# Shaping a minibinder for a PilZ domain

The target is a bacterial PilZ domain-containing protein.

Target sequence: MRRTSLTGSERRTTQRFSMRLPLTVRWTTGAAVGETSTESRDVSSRGVYFFLSKDVKEGSPVEILLTLPNEITLAGPVRVRCLGRVQRTEPREEGAVGVVAAIERYEFLRSEE

Starting binder, 63 residues: DSEEEKLEKIEKKLKKIIRWLSDIYEDLKRRGDDENAEEFKELIRKLEKSLKRIRRAKRAAKQ

Backbone model:
């Protein structure tokens, strides 16, 4: 049964966590590939908001390598690979662009050696 | 900032990270991606051990 007029207890959304985490982002535009280091503004189980210095087209495939630094984990840096697509962008100050990526797959990258 | 205050900030960030990873774990389980979900479950357990170490270090920083 699907209802839209329940008490507030029925309304559930994906939780977003404000965290500024280091990212390496790769995106594809036609045959060209962009890549840069940046940081997140927030993350959820379904998306990542991050910053670019240039616009990127909605729908573009993105690969994000997110790092949880050792200073927080106390167990070595942890890398999470996020595969998804640009969902939307928004302009920010000084030519920066905020990018919302919808993430289709998260993978933990084991640290070796 | 005192050492205790620095550790408290780290503790808060680590708690957020564990909750975020737990949400990812739940999504993976819902999709039936059990192998990937198990990797995240092991990561979460490792970070929970780190959280215990942070709390111990906070108590030691009080002297």
């Amino acid at each position: 049964m699907r209802r839209t007029s329940l008490t507030g207890s029925e309304r559930r959304t994906t939780q977003r966590f404000s965290m500024r985490l280091p990212l390496t982002v790769r995106w594809t535009t036609g045959a060209a590939v962009g890549e840069t280091s940046t940081e997140s503004r927030d993350v959820s189980s379904r998306g990542v908001y991050f910053f670019l210095s240039k616009d990127v087209k909605e729908g573009s495939p993105v690969e994000i390598l997110l790092t949880l630094p050792n200073e927080i984990t106390l167990a070595g840096p942890v890398r999470v690979r996020c595969l998804g697509r640009v969902q939307r962008t928004e302009p920010r100050e000084e030519g920066a662009v905020g990018v919302v990526a919808a993430i289709e797959r998260y993978e933990f990258l084991r640290s070796e050696e | 900032d005192s050492e205790e205050e620095k550790l408290e900030k780290i503790e808060k960030k680590l708690k957020k990270i564990i909750r975020w990873l737990s949400d990812i774990y739940e999504d993976l389980k819902r999709r039936g991606d059990d192998e990937n979900a198990e990797e995240f479950k092991e990561l979460i357990r490792k970070l929970e051990k780190s959280l215990k170490r942070i709390r111990r270090a906070k108590r030691a920083a009080k002297q």

All structures and outcomes here are computed predictions, and none has been tested in the lab.

## Along the binder's two helices

What does K16R/F40M/L47F/R53Y do to the starting design, our first reference? Binder K16 lies against target F17 and M19, F40 covers target V80 and Y106 through F108, L47 meets target T73, and R53 hydrogen-bonds to the target's L74 backbone.

Computed binding goes down. F47 reaches further, to target L68 and V78, but R16 leaves target F17, M40 keeps only target F108, and Y53 finds no lasting partner. The losses probably outweigh the gain.

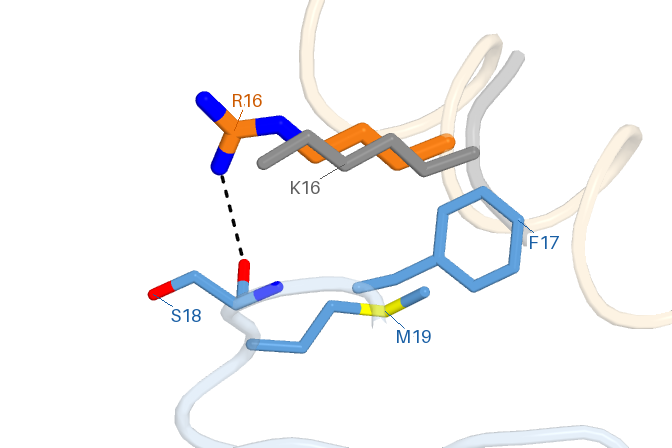
K16R beside target F17, S18 and M19, with the old side chain in gray, the new one in orange and target residues in blue. In every panel, a dashed line is a polar contact in that particular model; the text follows the consensus of the predictions, so the two can differ.

How about I10M/S50D? Binder I10 rests on target I72, and S50 hydrogen-bonds to the backbone of target T73.

The pair is inferior by the score. M10 only grazes target E71, while D50 bonds to the target's L74 backbone and binder R53 stops doing so. A charged group may sit poorly beside this largely nonpolar stretch.

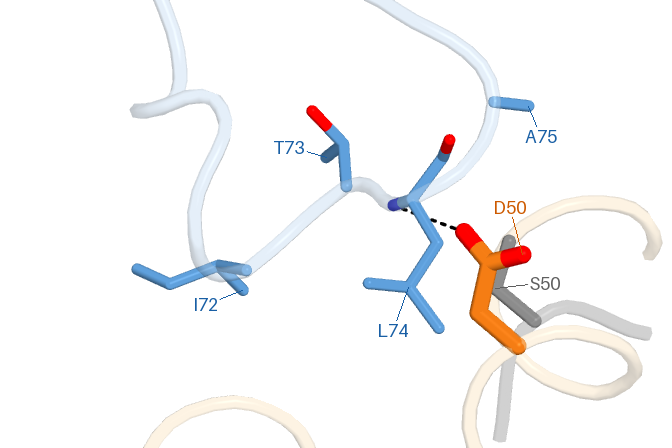
S50D with target I72, T73, L74 and A75.

What follows from I10A/D23S/D27I/R53E? Binder I10 and R53 touch target I72 and L74, respectively. D23 brushes target Q15, F17 and S45, and D27 has a hydrogen bond to target S45 and a salt bridge to target R46.

Computed binding goes down sharply. I27 lies against the same partners without those polar links, and the other new residues make little or no contact. No single swap can be blamed.

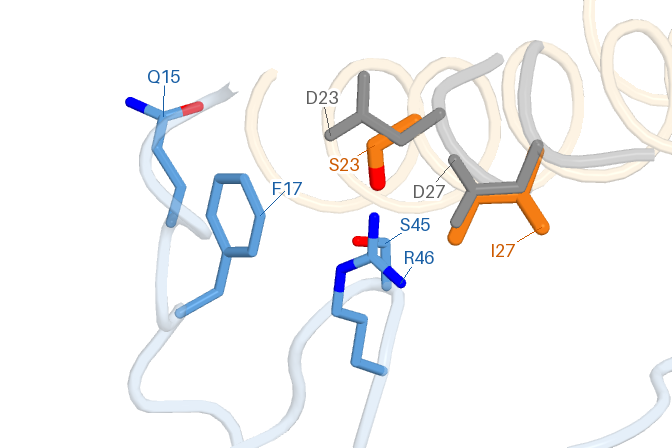
D27I and D23S near target Q15, F17, S45 and R46.

## Around the target's strands

Where does W20T/I24V/L43Y/R53M lead? Binder W20 nestles among target F17, M19, V43, S44 and L66, hydrogen-bonding to the S44 backbone. I24 touches target S45 and Y106, L43 touches target V78 and F108, and R53 bonds to target L74.

This design is far inferior by the score. V24 and Y43 keep their neighbors, but M53 disengages and T20 reaches only target S44. Losing tryptophan's broad ring is the likeliest cost.

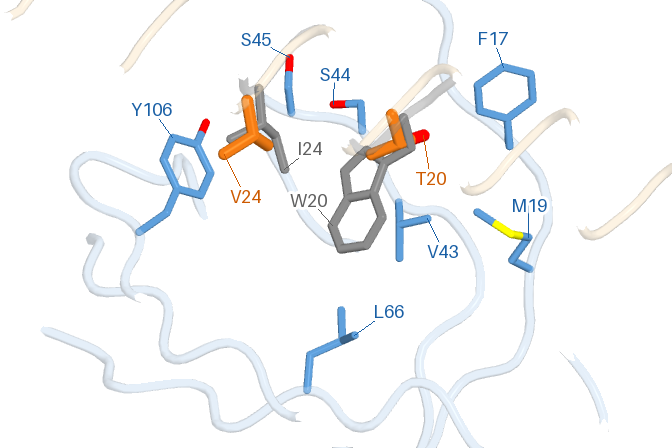
W20T and I24V among target F17, M19, V43, S44, S45, L66 and Y106.

What happens with R19M/W20V/D23L/S50H? Binder R19 leans on target F17, D23 skims it, W20 fills the pocket beside it, and S50 bonds to target T73.

Computed binding goes down steeply. M19, V20 and L23 all touch target F17, and H50 bonds to the target's I72 backbone. But valine misses target V43, S44 and L66, suggesting that a greasy rim cannot replace a filled pocket.

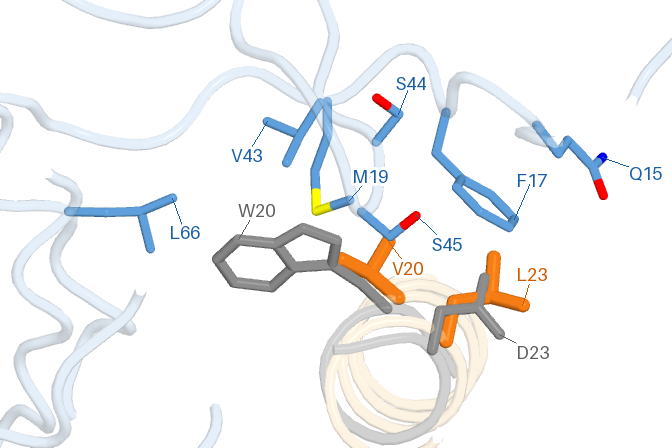
W20V and D23L with target Q15, F17, M19, V43, S44 and L66.

How does L14Q/E39A/F40I/K46S fare? Binder L14 touches target I72, E39 brushes target F108 and R110, F40 spans the patch around target Y106, and K46 bonds to the target's A75 backbone.

Computed binding holds about level, and the reference stays. Q14 adds a hydrogen bond to the target's I72 backbone, I40 keeps only target F108, and A39 and S46 lose touch. Either the new bond compensates or the lost contacts matter little.

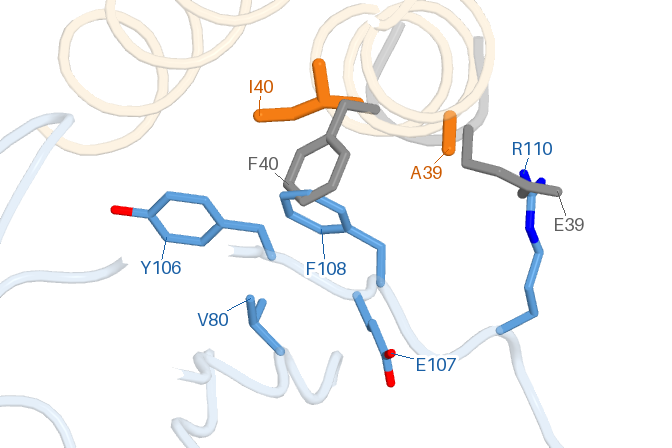
F40I and E39A against target V80, Y106, E107, F108 and R110.

And L14K/D27F? Binder L14 sits on target I72, while D27 makes its polar links to target S45 and R46.

The result is roughly a tie, so neither swap is kept. K14 bonds to the target's I72 backbone, and F27 lies against target R46 and Y106. Aromatic packing may stand in for the salt bridge, which appears replaceable.

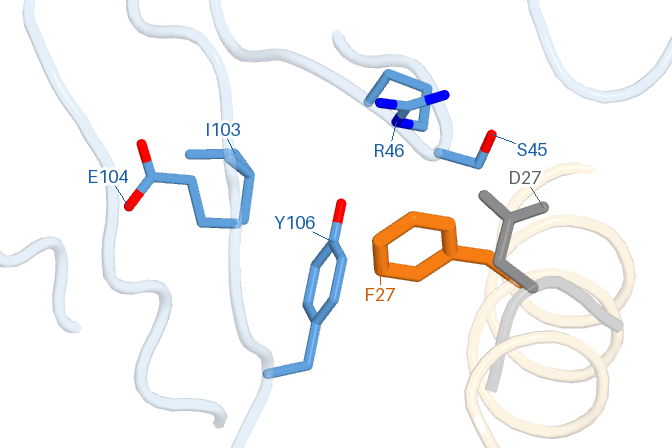
D27F with target S45, R46, I103, E104 and Y106.

What comes of K13R/E39F/F40R/K46F? Binder K13 touches target I72, E39 skims target F108 and R110, F40 covers the target's Y106 patch, and K46 meets target A75.

Computed binding goes down a long way. R13 bonds to the backbone of target R20, F39 meets target F108, and F46 touches target A75 and V78, but R40 retains only target Y106. Placing a charge on that mostly hydrophobic patch is a plausible cause.

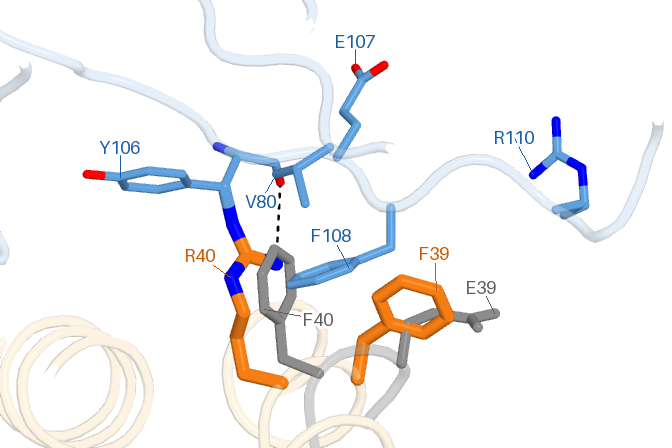
F40R and E39F beside target V80, Y106, F108 and R110.

What if the swaps are I24F/F40M? Binder I24 and F40 both touch target Y106, one from each helix.

By the score, this is far inferior. F24 keeps target Y106 but loses S45, M40 holds only target F108, and binder L43 slips off that same residue. A ring at position 24 apparently cannot replace the one at 40, and may crowd the site.

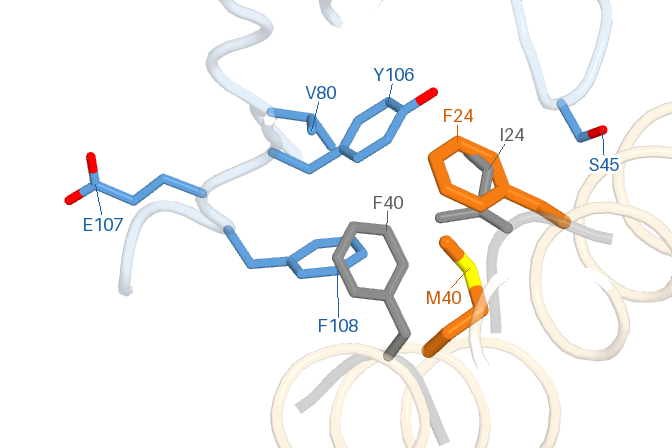
F40M and I24F around target S45, V80, Y106, E107 and F108.

How does the binder take K16R/I17L/W20A/I24T? Its K16, I17 and W20 all touch target M19, with I17 also on target L68, while I24 meets target S45 and Y106.

Computed binding goes down heavily. A20 has no stable contact, R16 only faint ones, and L17 and T24 keep just target L68 and Y106, respectively. As with threonine and valine at position 20, the vacated pocket is the leading suspect.

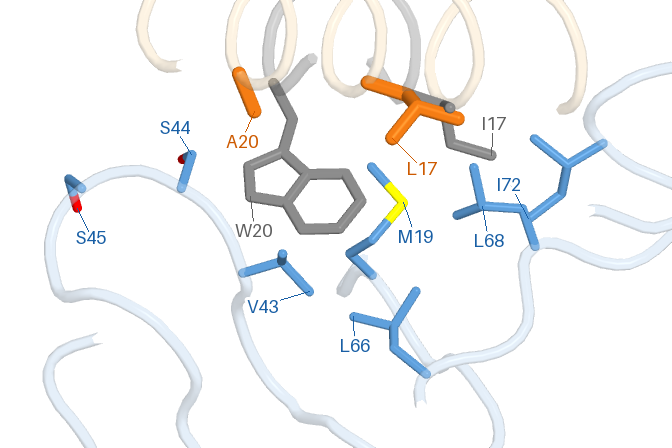
W20A and I17L with target M19, V43, S44, L66 and L68.

## The target's short helix and its surroundings

What is the effect of K13R/I17E/F40V/S50D? Binder K13 and S50 meet target I72 and T73, respectively, I17 lies on target M19 and L68, and F40 covers the target's Y106 patch.

The variant is inferior by the score. R13 drifts off target I72, E17 keeps only target L68, V40 only target F108, and D50 touches target T73 without a hydrogen bond. Carboxylates near nonpolar surfaces probably pay for shedding water.

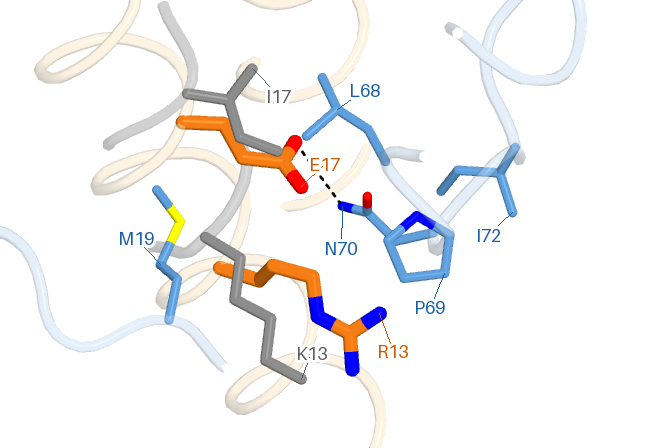
I17E and K13R near target M19, L68, P69 and I72.

What about L14W/K46I? Binder L14 rests on target I72, and K46 lies against target A75, bonding to its backbone.

Computed binding goes down. W14 spreads over target E71 and I72 and gains a backbone hydrogen bond, while I46 scarcely reaches target A75. The contacts don't readily explain this, since losing A75 is tolerated in the trial containing K46S.

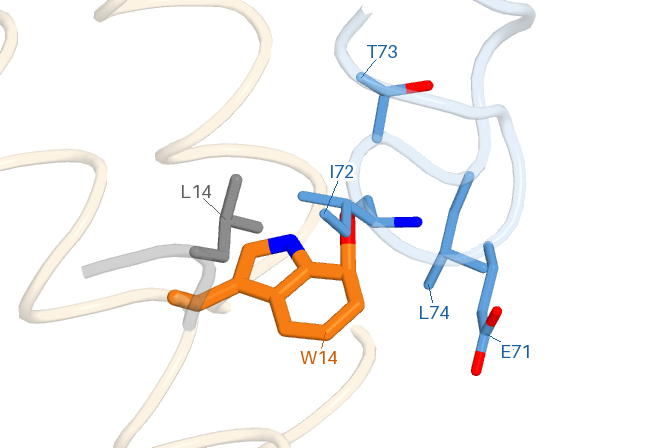
L14W beside target E71, I72, T73 and L74.

Where does F40Y/L47E land? Binder F40 touches target V80 and Y106 through F108, and L47 sits on target T73.

It is far inferior by the score. Y40 bonds to the target's E107 backbone but leaves V80 and F108. E47 stays on target T73, while binder S50 and R53 lose their hydrogen bonds. Both swaps add polarity where nonpolar side chains seem to fit better.

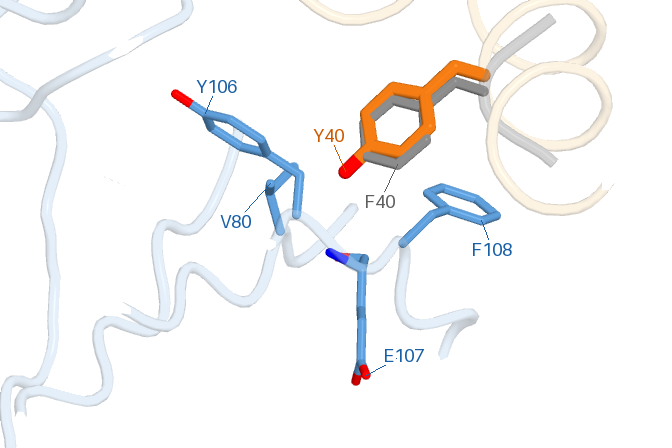
F40Y with target V80, Y106, E107 and F108.

What does I17T/K46L bring? Binder I17 lies on target M19 and L68, and K46 holds target A75.

Computed binding goes up, and this design becomes the reference. T17 meets target I72, and L46 stays on target A75 without the hydrogen bond. Binder W20, L43 and S50 gain contacts with target L21, L68 and L74, respectively. The smaller residue at 17 may let the helices settle more snugly, though neither swap is tested alone.

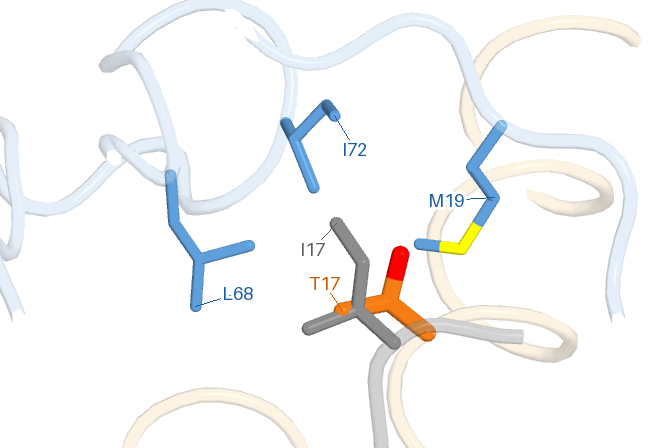
I17T among target M19, L68 and I72.

## The edges of the interface

How does E26R/R30E compare with the new reference? Neither binder E26 nor R30 has a lasting contact with the target.

Computed binding is essentially unchanged, and the pair is dropped. E30 forms a salt bridge with target R12, but R26 brings a positive charge close to that same arginine. Attraction and repulsion may cancel.

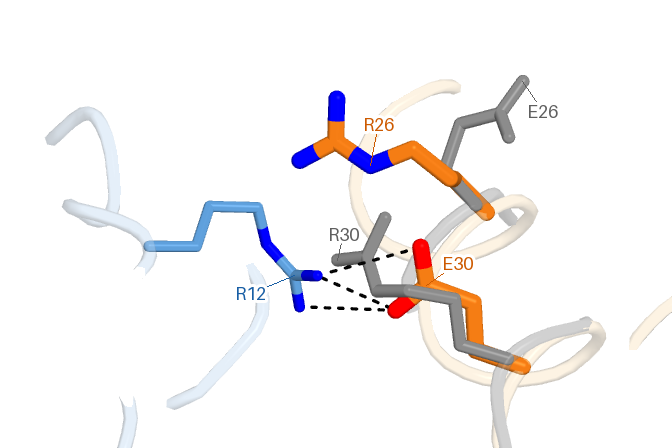
E26R and R30E beside target R12.

What of K13L/L14I/R30E/S50A? In the reference, binder K13 and R30 have no regular partner, L14 grazes target I72 and L74, and S50 bonds to target T73 while touching L74.

The design is superior by the score and takes over as the reference. L13 touches target M19 and I72, I14 also meets I72, and A50 fits against target T73 and L74. E30 pairs with target R12, now without an arginine at binder position 26. Nonpolar packing and charge pairing may both contribute.

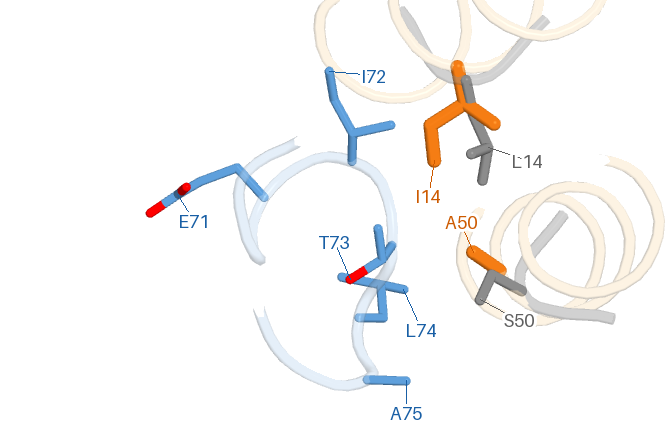
S50A and L14I along target E71, I72, T73, L74 and A75.

What results from D23N/A50I? Binder D23 lightly touches target Q15, F17 and S45, and A50 sits against target T73 and L74.

Computed binding goes down sharply, so the reference stands. N23 gains hydrogen bonds to target R12 and Q15, and I50 keeps alanine's neighbors, so the contacts offer no clear cause. Isoleucine may be too bulky here, or the charge of D23 may matter.

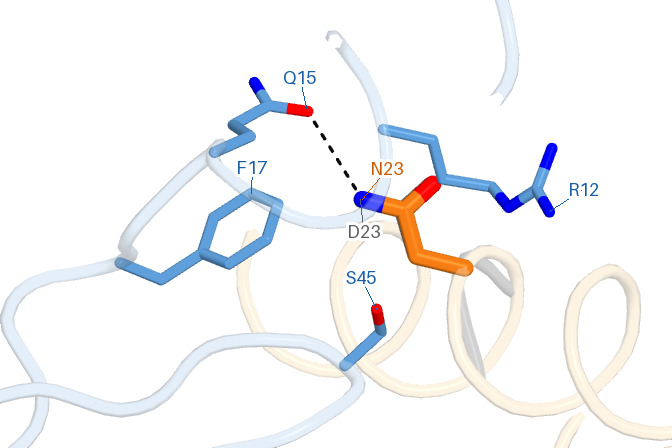
D23N with target R12, Q15, F17 and S45.

## The whole interface

The best design overall carries K13L/L14I/I17T/R30E/K46L/S50A and is superior to the start by the score.

Its sequence: DSEEEKLEKIEKLIKKTIRWLSDIYEDLKERGDDENAEEFKELIRLLEKALKRIRRAKRAAKQ

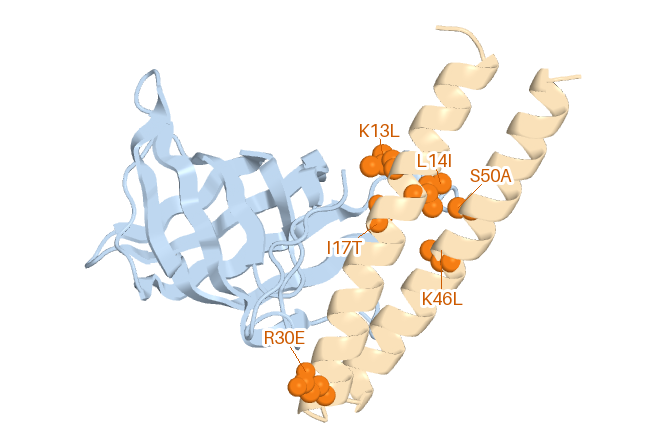
The final complex, with the target in pale blue, the binder in pale orange and side chains that differ from the start as orange spheres.

The predictions favor tryptophan at binder position 20, filling the pocket formed by target F17, M19, L21, V43, S44 and L66 and bonding to the S44 backbone. Every design with a smaller residue there fares far worse, though each carries other swaps too. Nearby, the best design keeps binder K16 on the target's S18 backbone and I24 on target S45 and Y106. Position 40 appears to want a hydrophobic side chain: phenylalanine serves, and isoleucine is tolerated in one combination.

Around target I72, T73 and L74, the predictions favor mostly nonpolar side chains of modest size: binder L13, I14, T17, L46, L47 and a small A50, with R53 bonding to the target's L74 backbone. At the other edge, acids meet arginines, as binder D27, E30 and E39 pair with target R46, R12 and R110, although positions 27 and 39 show some freedom.

The features to avoid, judging from combined swaps, are a small side chain at 20, a charge at 17, 40 or 47, bulk or charge at 50, and possibly any replacement of D23. An extra hydrogen bond is no guarantee of better predicted binding.